Side-chain swaps in a minibinder against a metal-sensitive transcriptional regulator

The target is a metal-sensitive transcriptional regulator from the Terrabacteria group.

Target sequence: MASTDTESTSTRGYSTTKDQLQKRLRRIEGQVRGLQGMVEDDRWCPDILQQVAAVQAALNKVALGLAEGHVRHCMSAGTDDPQRRDDMTHELMQALGRLTR

Starting binder, the first template: GRREVQRRIRIRRRLIAALRRFVRGSQREERAVRRRIRATRRAGRPDSPRVVTILGYFLEFLVELIDIFEGYIDGLLRLLAAEEAADARLALAE

Here is the predicted structure of the unmutated complex.
């Protein structure tokens, strides 16, 4: 089985971002398991809802990490297709704008 | 050639303008969230601290989003300056 760690270390700028995102996702997985426990224990609804908001905030930080990685890629990689870069950036802004509404 | 450099300059300027509009929209939302936090605190209801906490998560997201995109704009402005200098050099060679 090929190791994804090997590919990550060969693209240092991207491997750091990828590792950070994976760690954040693993933490979110644990937070969701914590929510399952709170529901099982019949915790007070406002406490559960506050924890739901915390999970949403953690997911939004994943989204920001993806956006930052995309921006760094666009700045460091010279693409010969400026129109494609413009299109991808507009799609990113629309996706992030939906998160802010 | 020089036509390609000038085309890239036009596209980059257009992108910077679009990014600036996006940042301004996000800044307006940031100010609205800050006003809502202040109003929630003034209301002093039993649930106000919880509501402020939840609004605070959204505020943090907006602040970070703006910072990322302002950094991107700054980087694009530096690349644009370099491209404009290259275009000037090509114009002299012609």
């Amino acid at each position: 089985m090929a190791s994804t760690d090997t590919e990550s270390t060969s693209t240092r700028g991207y491997s750091t971002t990828k590792d950070q995102l994976q760690k954040r996702l693993r933490r979110i997985e644990g937070q969701v398991r914590g929510l399952q426990g709170m529901v099982e224990d019949d915790r007070w609804c406002p406490d559960i809802l506050q924890q739901v908001a915390a999970v949403q905030a953690a997911l939004n930080k994943v989204a920001l990490g993806l956006a930052e990685g995309h921006v760094r890629h666009c700045m460091s990689a010279g693409t010969d297709d400026p129109q494609r870069r413009d299109d991808m950036t507009h799609e990113l802004m629309q996706a992030l704008g939906r998160l802010t509404r | 050639g020089r036509r390609e450099v000038q085309r890239r300059i036009r596209i980059r300027r257009r992108l910077i303008a679009a990014l600036r509009r996006f940042v301004r929209g996000s800044q307006r939302e940031e100010r609205a969230v800050r006003r809502r936090i202040r109003a929630t605190r003034r209301a002093g209801r039993p649930d106000s601290p919880r509501v402020v906490t939840i609004l605070g998560y959204f505020l943090e997201f907006l602040v970070e989003l703006i910072d990322i995109f302002e950094g991107y704009i700054d980087g694009l402005l530096r690349l644009l300056a370099a491209e404009e200098a290259a275009d000037a050099r090509l114009a002299l060679a012609e």

Every structure and outcome here reflects a computer prediction of the interface, not a laboratory measurement.

1. How does F22L + F58Y, with swaps in binder helices 1 and 2, compare with the template? It scores far below, and the template stays. Binder Phe22 rests against target Met93 and binder Phe58 against target Thr100, but the variant cannot be placed reliably. Losing a ring or adding a hydroxyl might disturb the fit, though neither swap can be blamed alone.

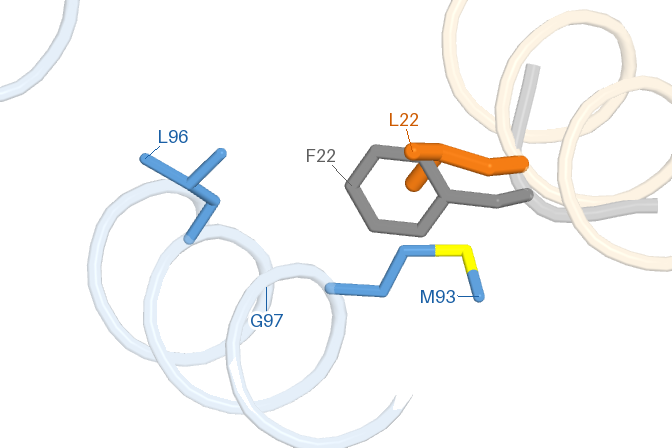
F22L is overlaid on the template's pose, with the old side chain gray, the new one orange and target Met93, Leu96 and Gly97 blue. In every panel, a dashed line is a polar contact in that particular model; the text counts only contacts that most of the models share.

2. What does R50M do in helix 2? It scores level with the template and is dropped. Binder Arg50 touches target Pro46, hydrogen-bonds to Gln50 and forms a salt bridge with Asp47. Methionine keeps only the Pro46 contact, so the polar links appear dispensable.

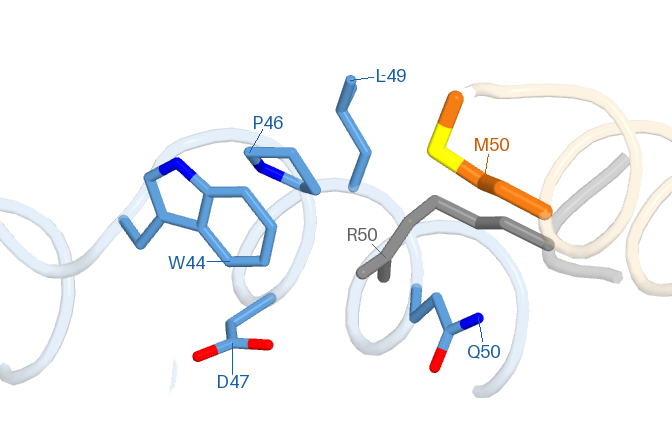
R50M is shown beside target Pro46, Asp47 and Gln50.

3. How does L15Y fare in helix 1? It underperforms in silico, so leucine stays. Binder Leu15 lies against target Thr89, whereas the tyrosine variant has no dependable pose. The larger, more polar ring may not fit there.

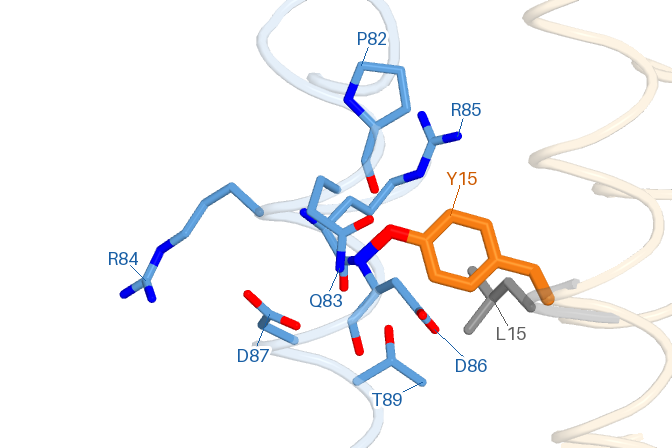
L15Y is shown near target Arg85, Asp86 and Thr89.

4. What follows from E29K, a charge reversal in helix 1? The calculation favors it, and it becomes the template. Binder Glu29 only grazes target Thr100, while Lys29 hydrogen-bonds to it. A long, positive side chain may suit this end of the target chain better than an acid.

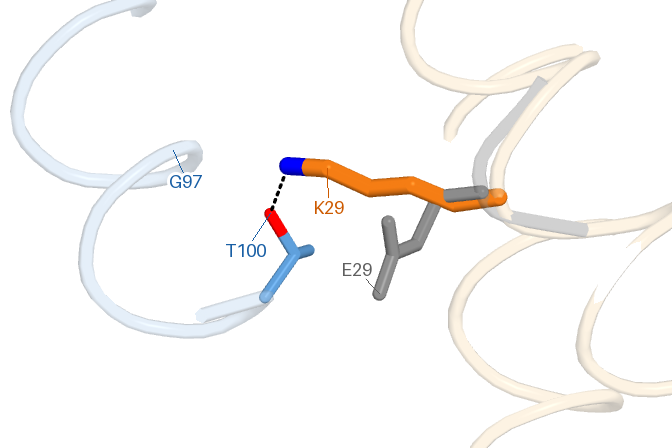
E29K appears with target Gly97 and Thr100.

5. Where does F58R, in helix 2, rank? It outperforms the template in silico and is carried forward. Binder Phe58 leans on target Thr100; Arg58 lies against both Thr100 and Arg101 and hydrogen-bonds to their backbone. The target's last residues plausibly prefer a flexible, positive neighbor to a nonpolar ring.

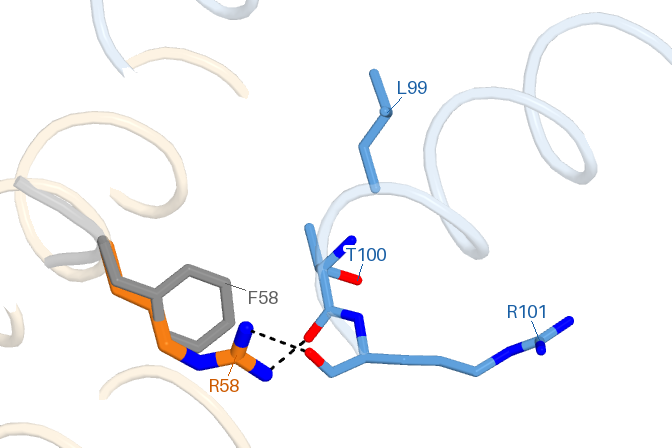
F58R is drawn with target Leu99, Thr100 and Arg101.

6. What is the effect of I11R + R12L in helix 1? The pair scores above the template and replaces it. Binder Ile11 meets only target Pro82, while Arg11 also reaches Gln83 and forms a salt bridge with Asp86. Binder Leu12 merely brushes target Arg85 but removes the like charge that Arg12 held nearby. Elsewhere, binder Arg8, Arg58 and Leu79 lose their packing against target Pro82, Thr100 and Met75, respectively. Better charge matching may outweigh those losses, though the credit cannot be divided between the swaps.

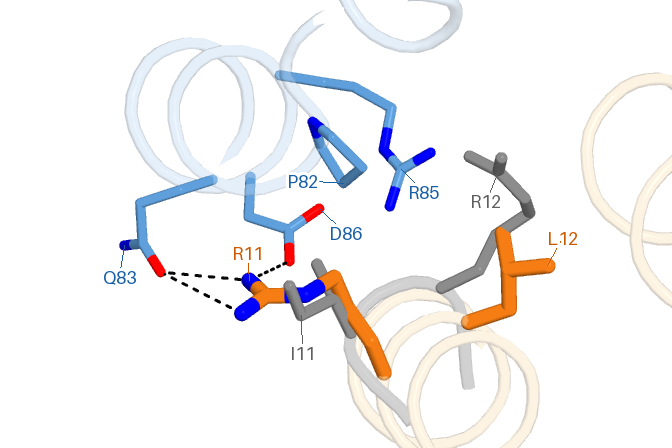
I11R + R12L is shown with target Pro82, Gln83, Arg85 and Asp86.

7. How is Y72E, in helix 2, judged? It is strongly disfavored by the calculation and discarded. Binder Tyr72 covers target Val71, Cys74, Met75 and Thr89. Glutamate keeps Val71 and the hydrogen bond to Thr89 but gives up Cys74 and Met75. Binder Arg11 and Leu15 also slip off target Pro82 and Arg85, respectively. The ring's broad nonpolar surface therefore seems to supply what the hydrogen bond alone cannot.

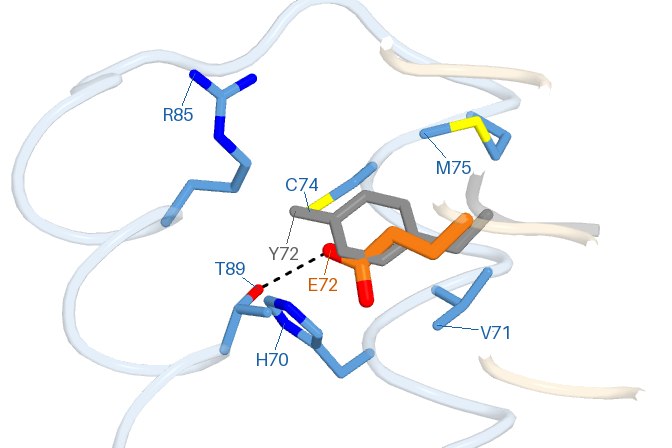
Y72E appears among target Val71, Cys74, Met75 and Thr89.

8. What happens with S26L in helix 1? This variant outperforms in silico and takes over as the template. Binder Ser26 has no lasting partner, whereas Leu26 settles against target Thr100. Binder Phe22 gains target Leu96 and binder Phe61 gains target Ala63, although binder Lys29 stops hydrogen-bonding to Thr100. The added nonpolar packing probably more than repays that loss.

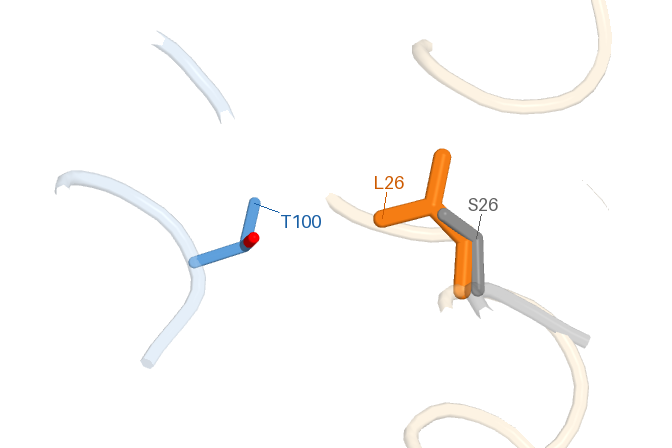
S26L is drawn next to target Thr100.

9. How does Y57I compare, in helix 2? It roughly ties, leaving the template unchanged. Binder Tyr57 spans target Ala53, Ala54 and Ala57. Isoleucine misses Ala54, and binder Arg50 lets go of target Asp47 and Gln50. A smaller hydrophobic group appears sufficient for this alanine patch.

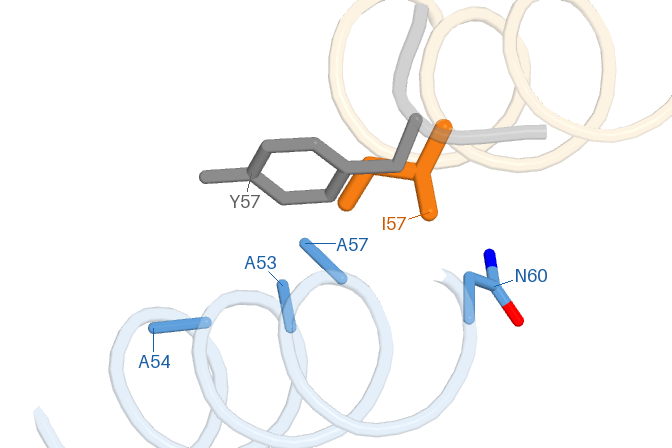
Y57I is shown with target Ala53, Ala54 and Ala57.

10. What comes of E60Q, which removes a charge from helix 2? The ranking hardly moves, and glutamate stays. Binder Glu60 forms a salt bridge with target Lys61, which glutamine scarcely reaches. That bridge seems to add little, perhaps because water competes for the charges.

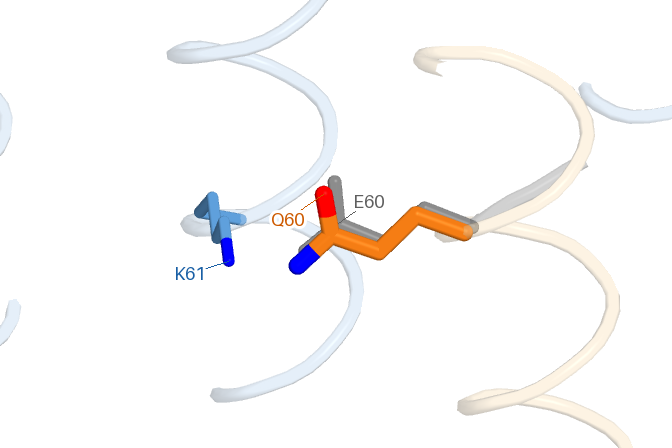
E60Q appears beside target Lys61.

11. Where does R58K, in helix 2, land? It scores on a par with the template and is not adopted. Binder Arg58 hydrogen-bonds to the backbone of target Thr100 and Arg101, while lysine just skims Arg101. The earlier gain here may thus owe more to positive charge, or to removing phenylalanine, than to those bonds.

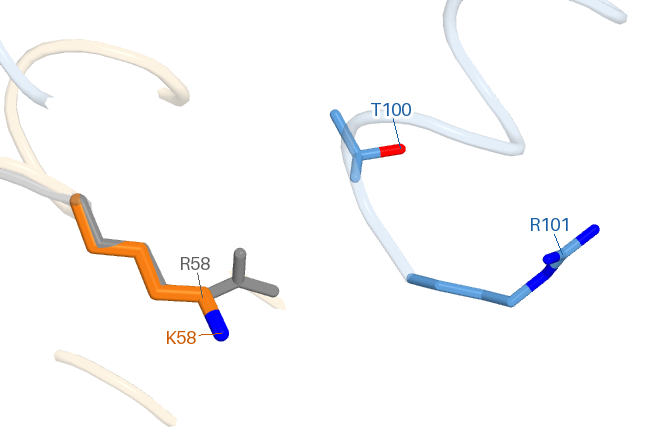
R58K is drawn with target Thr100 and Arg101.

12. How does R50K perform in helix 2? The calculation has no clear preference, so arginine remains. Binder Lys50 keeps the salt bridge to target Asp47 and still touches Gln50, but lacks arginine's hydrogen bond and Pro46 contact. Together with R50M, this suggests a tolerant position.

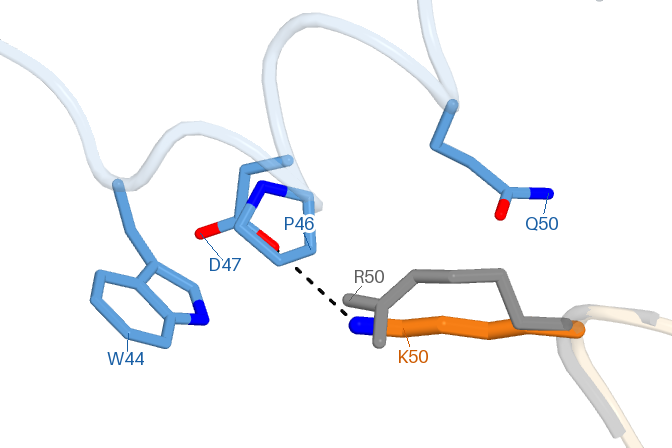
R50K is shown near target Pro46, Asp47 and Gln50.

13. What does A18Q do in helix 1? It comes out about even and is set aside. Binder Ala18 is marginally in touch with target His90 and Met93, and glutamine only with Met93. The longer side chain evidently finds no firm partner.

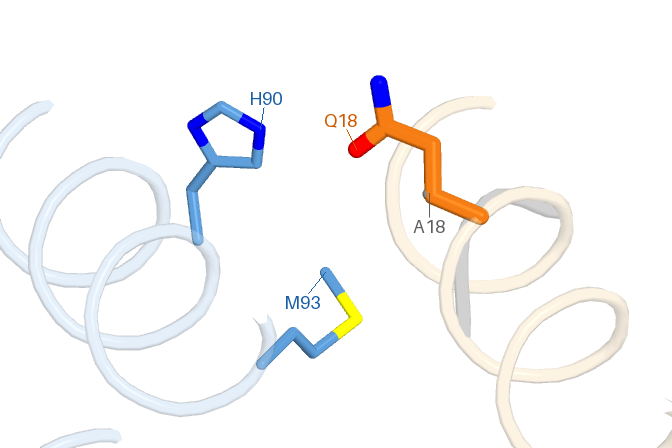
A18Q appears with target His90 and Met93.

14. How does E60W fare in helix 2? It roughly matches the template, which is retained. Binder Trp60 lies against target Lys61 and Leu64, but the salt bridges from binder Glu60 and Glu64 to Lys61 disappear. New packing may offset the lost charge pairing, or neither may matter much.

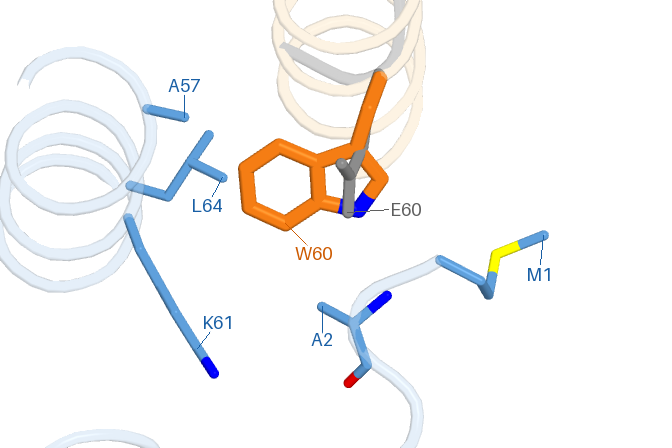
E60W is drawn beside target Ala57, Lys61 and Leu64.

15. What is the result of I54M + F69W, both in helix 2? The variant scores below the template and is dropped. Binder Met54 touches target Ala53 as isoleucine does. Binder Trp69 keeps phenylalanine's contacts with target Leu92, Met93 and Leu96 and adds Val71 and Thr89. Binder Phe22 gains target Gly97, while binder Phe61 loses target Ala63. These contacts do not explain the decline, and neither swap is tested alone.

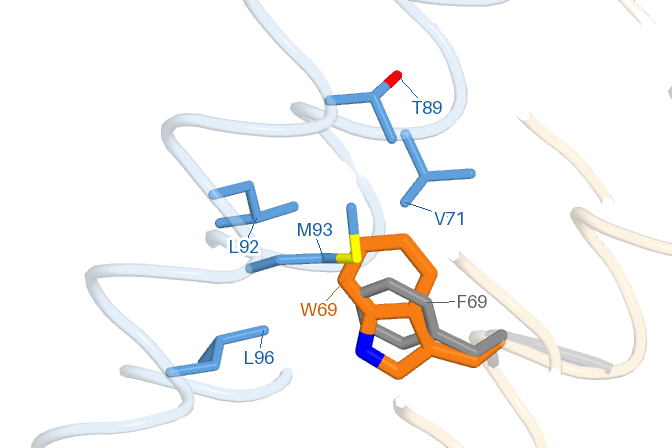
F69W is shown among target Val71, Thr89, Leu92, Met93 and Leu96.

16. Where does F61S, in helix 2, rank? The calculation disfavors it, so phenylalanine stays. Binder Phe61 spans target Asn60, Ala63, Leu64 and Thr100, whereas serine only brushes Asn60 and Leu64. Binder Lys29 and Leu62 also lose their hold on Thr100. The ring probably fills space between the target's helices and helps seat nearby side chains.

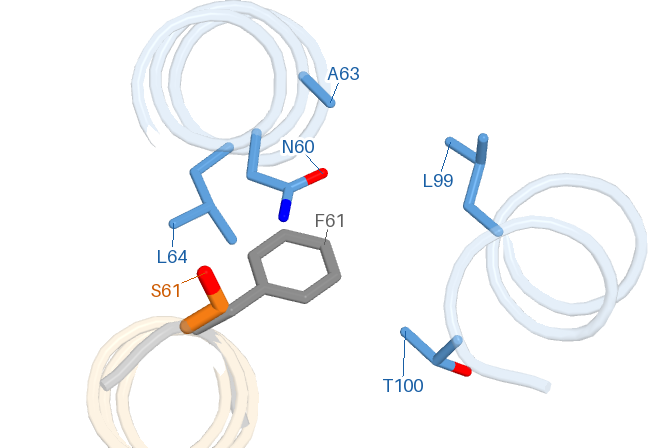
F61S appears with target Asn60, Ala63, Leu64 and Thr100.

The best design overall is variant 8, which carries I11R + R12L + S26L + E29K + F58R and scores far above the start, with a confidently predicted interface.

Final sequence: GRREVQRRIRRLRRLIAALRRFVRGLQRKERAVRRRIRATRRAGRPDSPRVVTILGYRLEFLVELIDIFEGYIDGLLRLLAAEEAADARLALAE

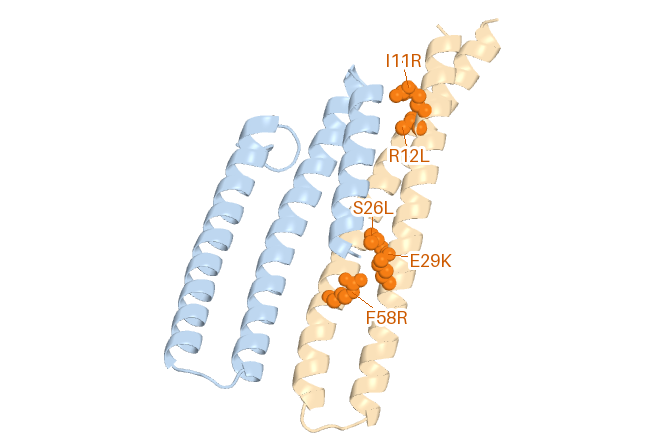
The whole final complex shows the target in pale blue and the binder in pale orange, with side chains that differ from the start as orange spheres.

For this target, the predictions favor a hydrophobic center with large rings at binder Phe61 and Tyr72, and leucine rather than tyrosine at binder position 15. Binder Leu19, Phe22, Leu65 and Phe69 complete the modelled packing around target Met93 and Leu96. Near target Thr100 and Arg101, they favor binder Leu26 and long, positive side chains at positions 29 and 58. Near target Arg85 and Asp86, they favor binder Arg11 and Leu12 as a pair.

Binder positions 18, 50, 57 and 60 tolerate the swaps tried without benefiting. The predictions argue against trading the rings at 61 and 72 for smaller polar or charged groups, and against the combinations F22L + F58Y and I54M + F69W.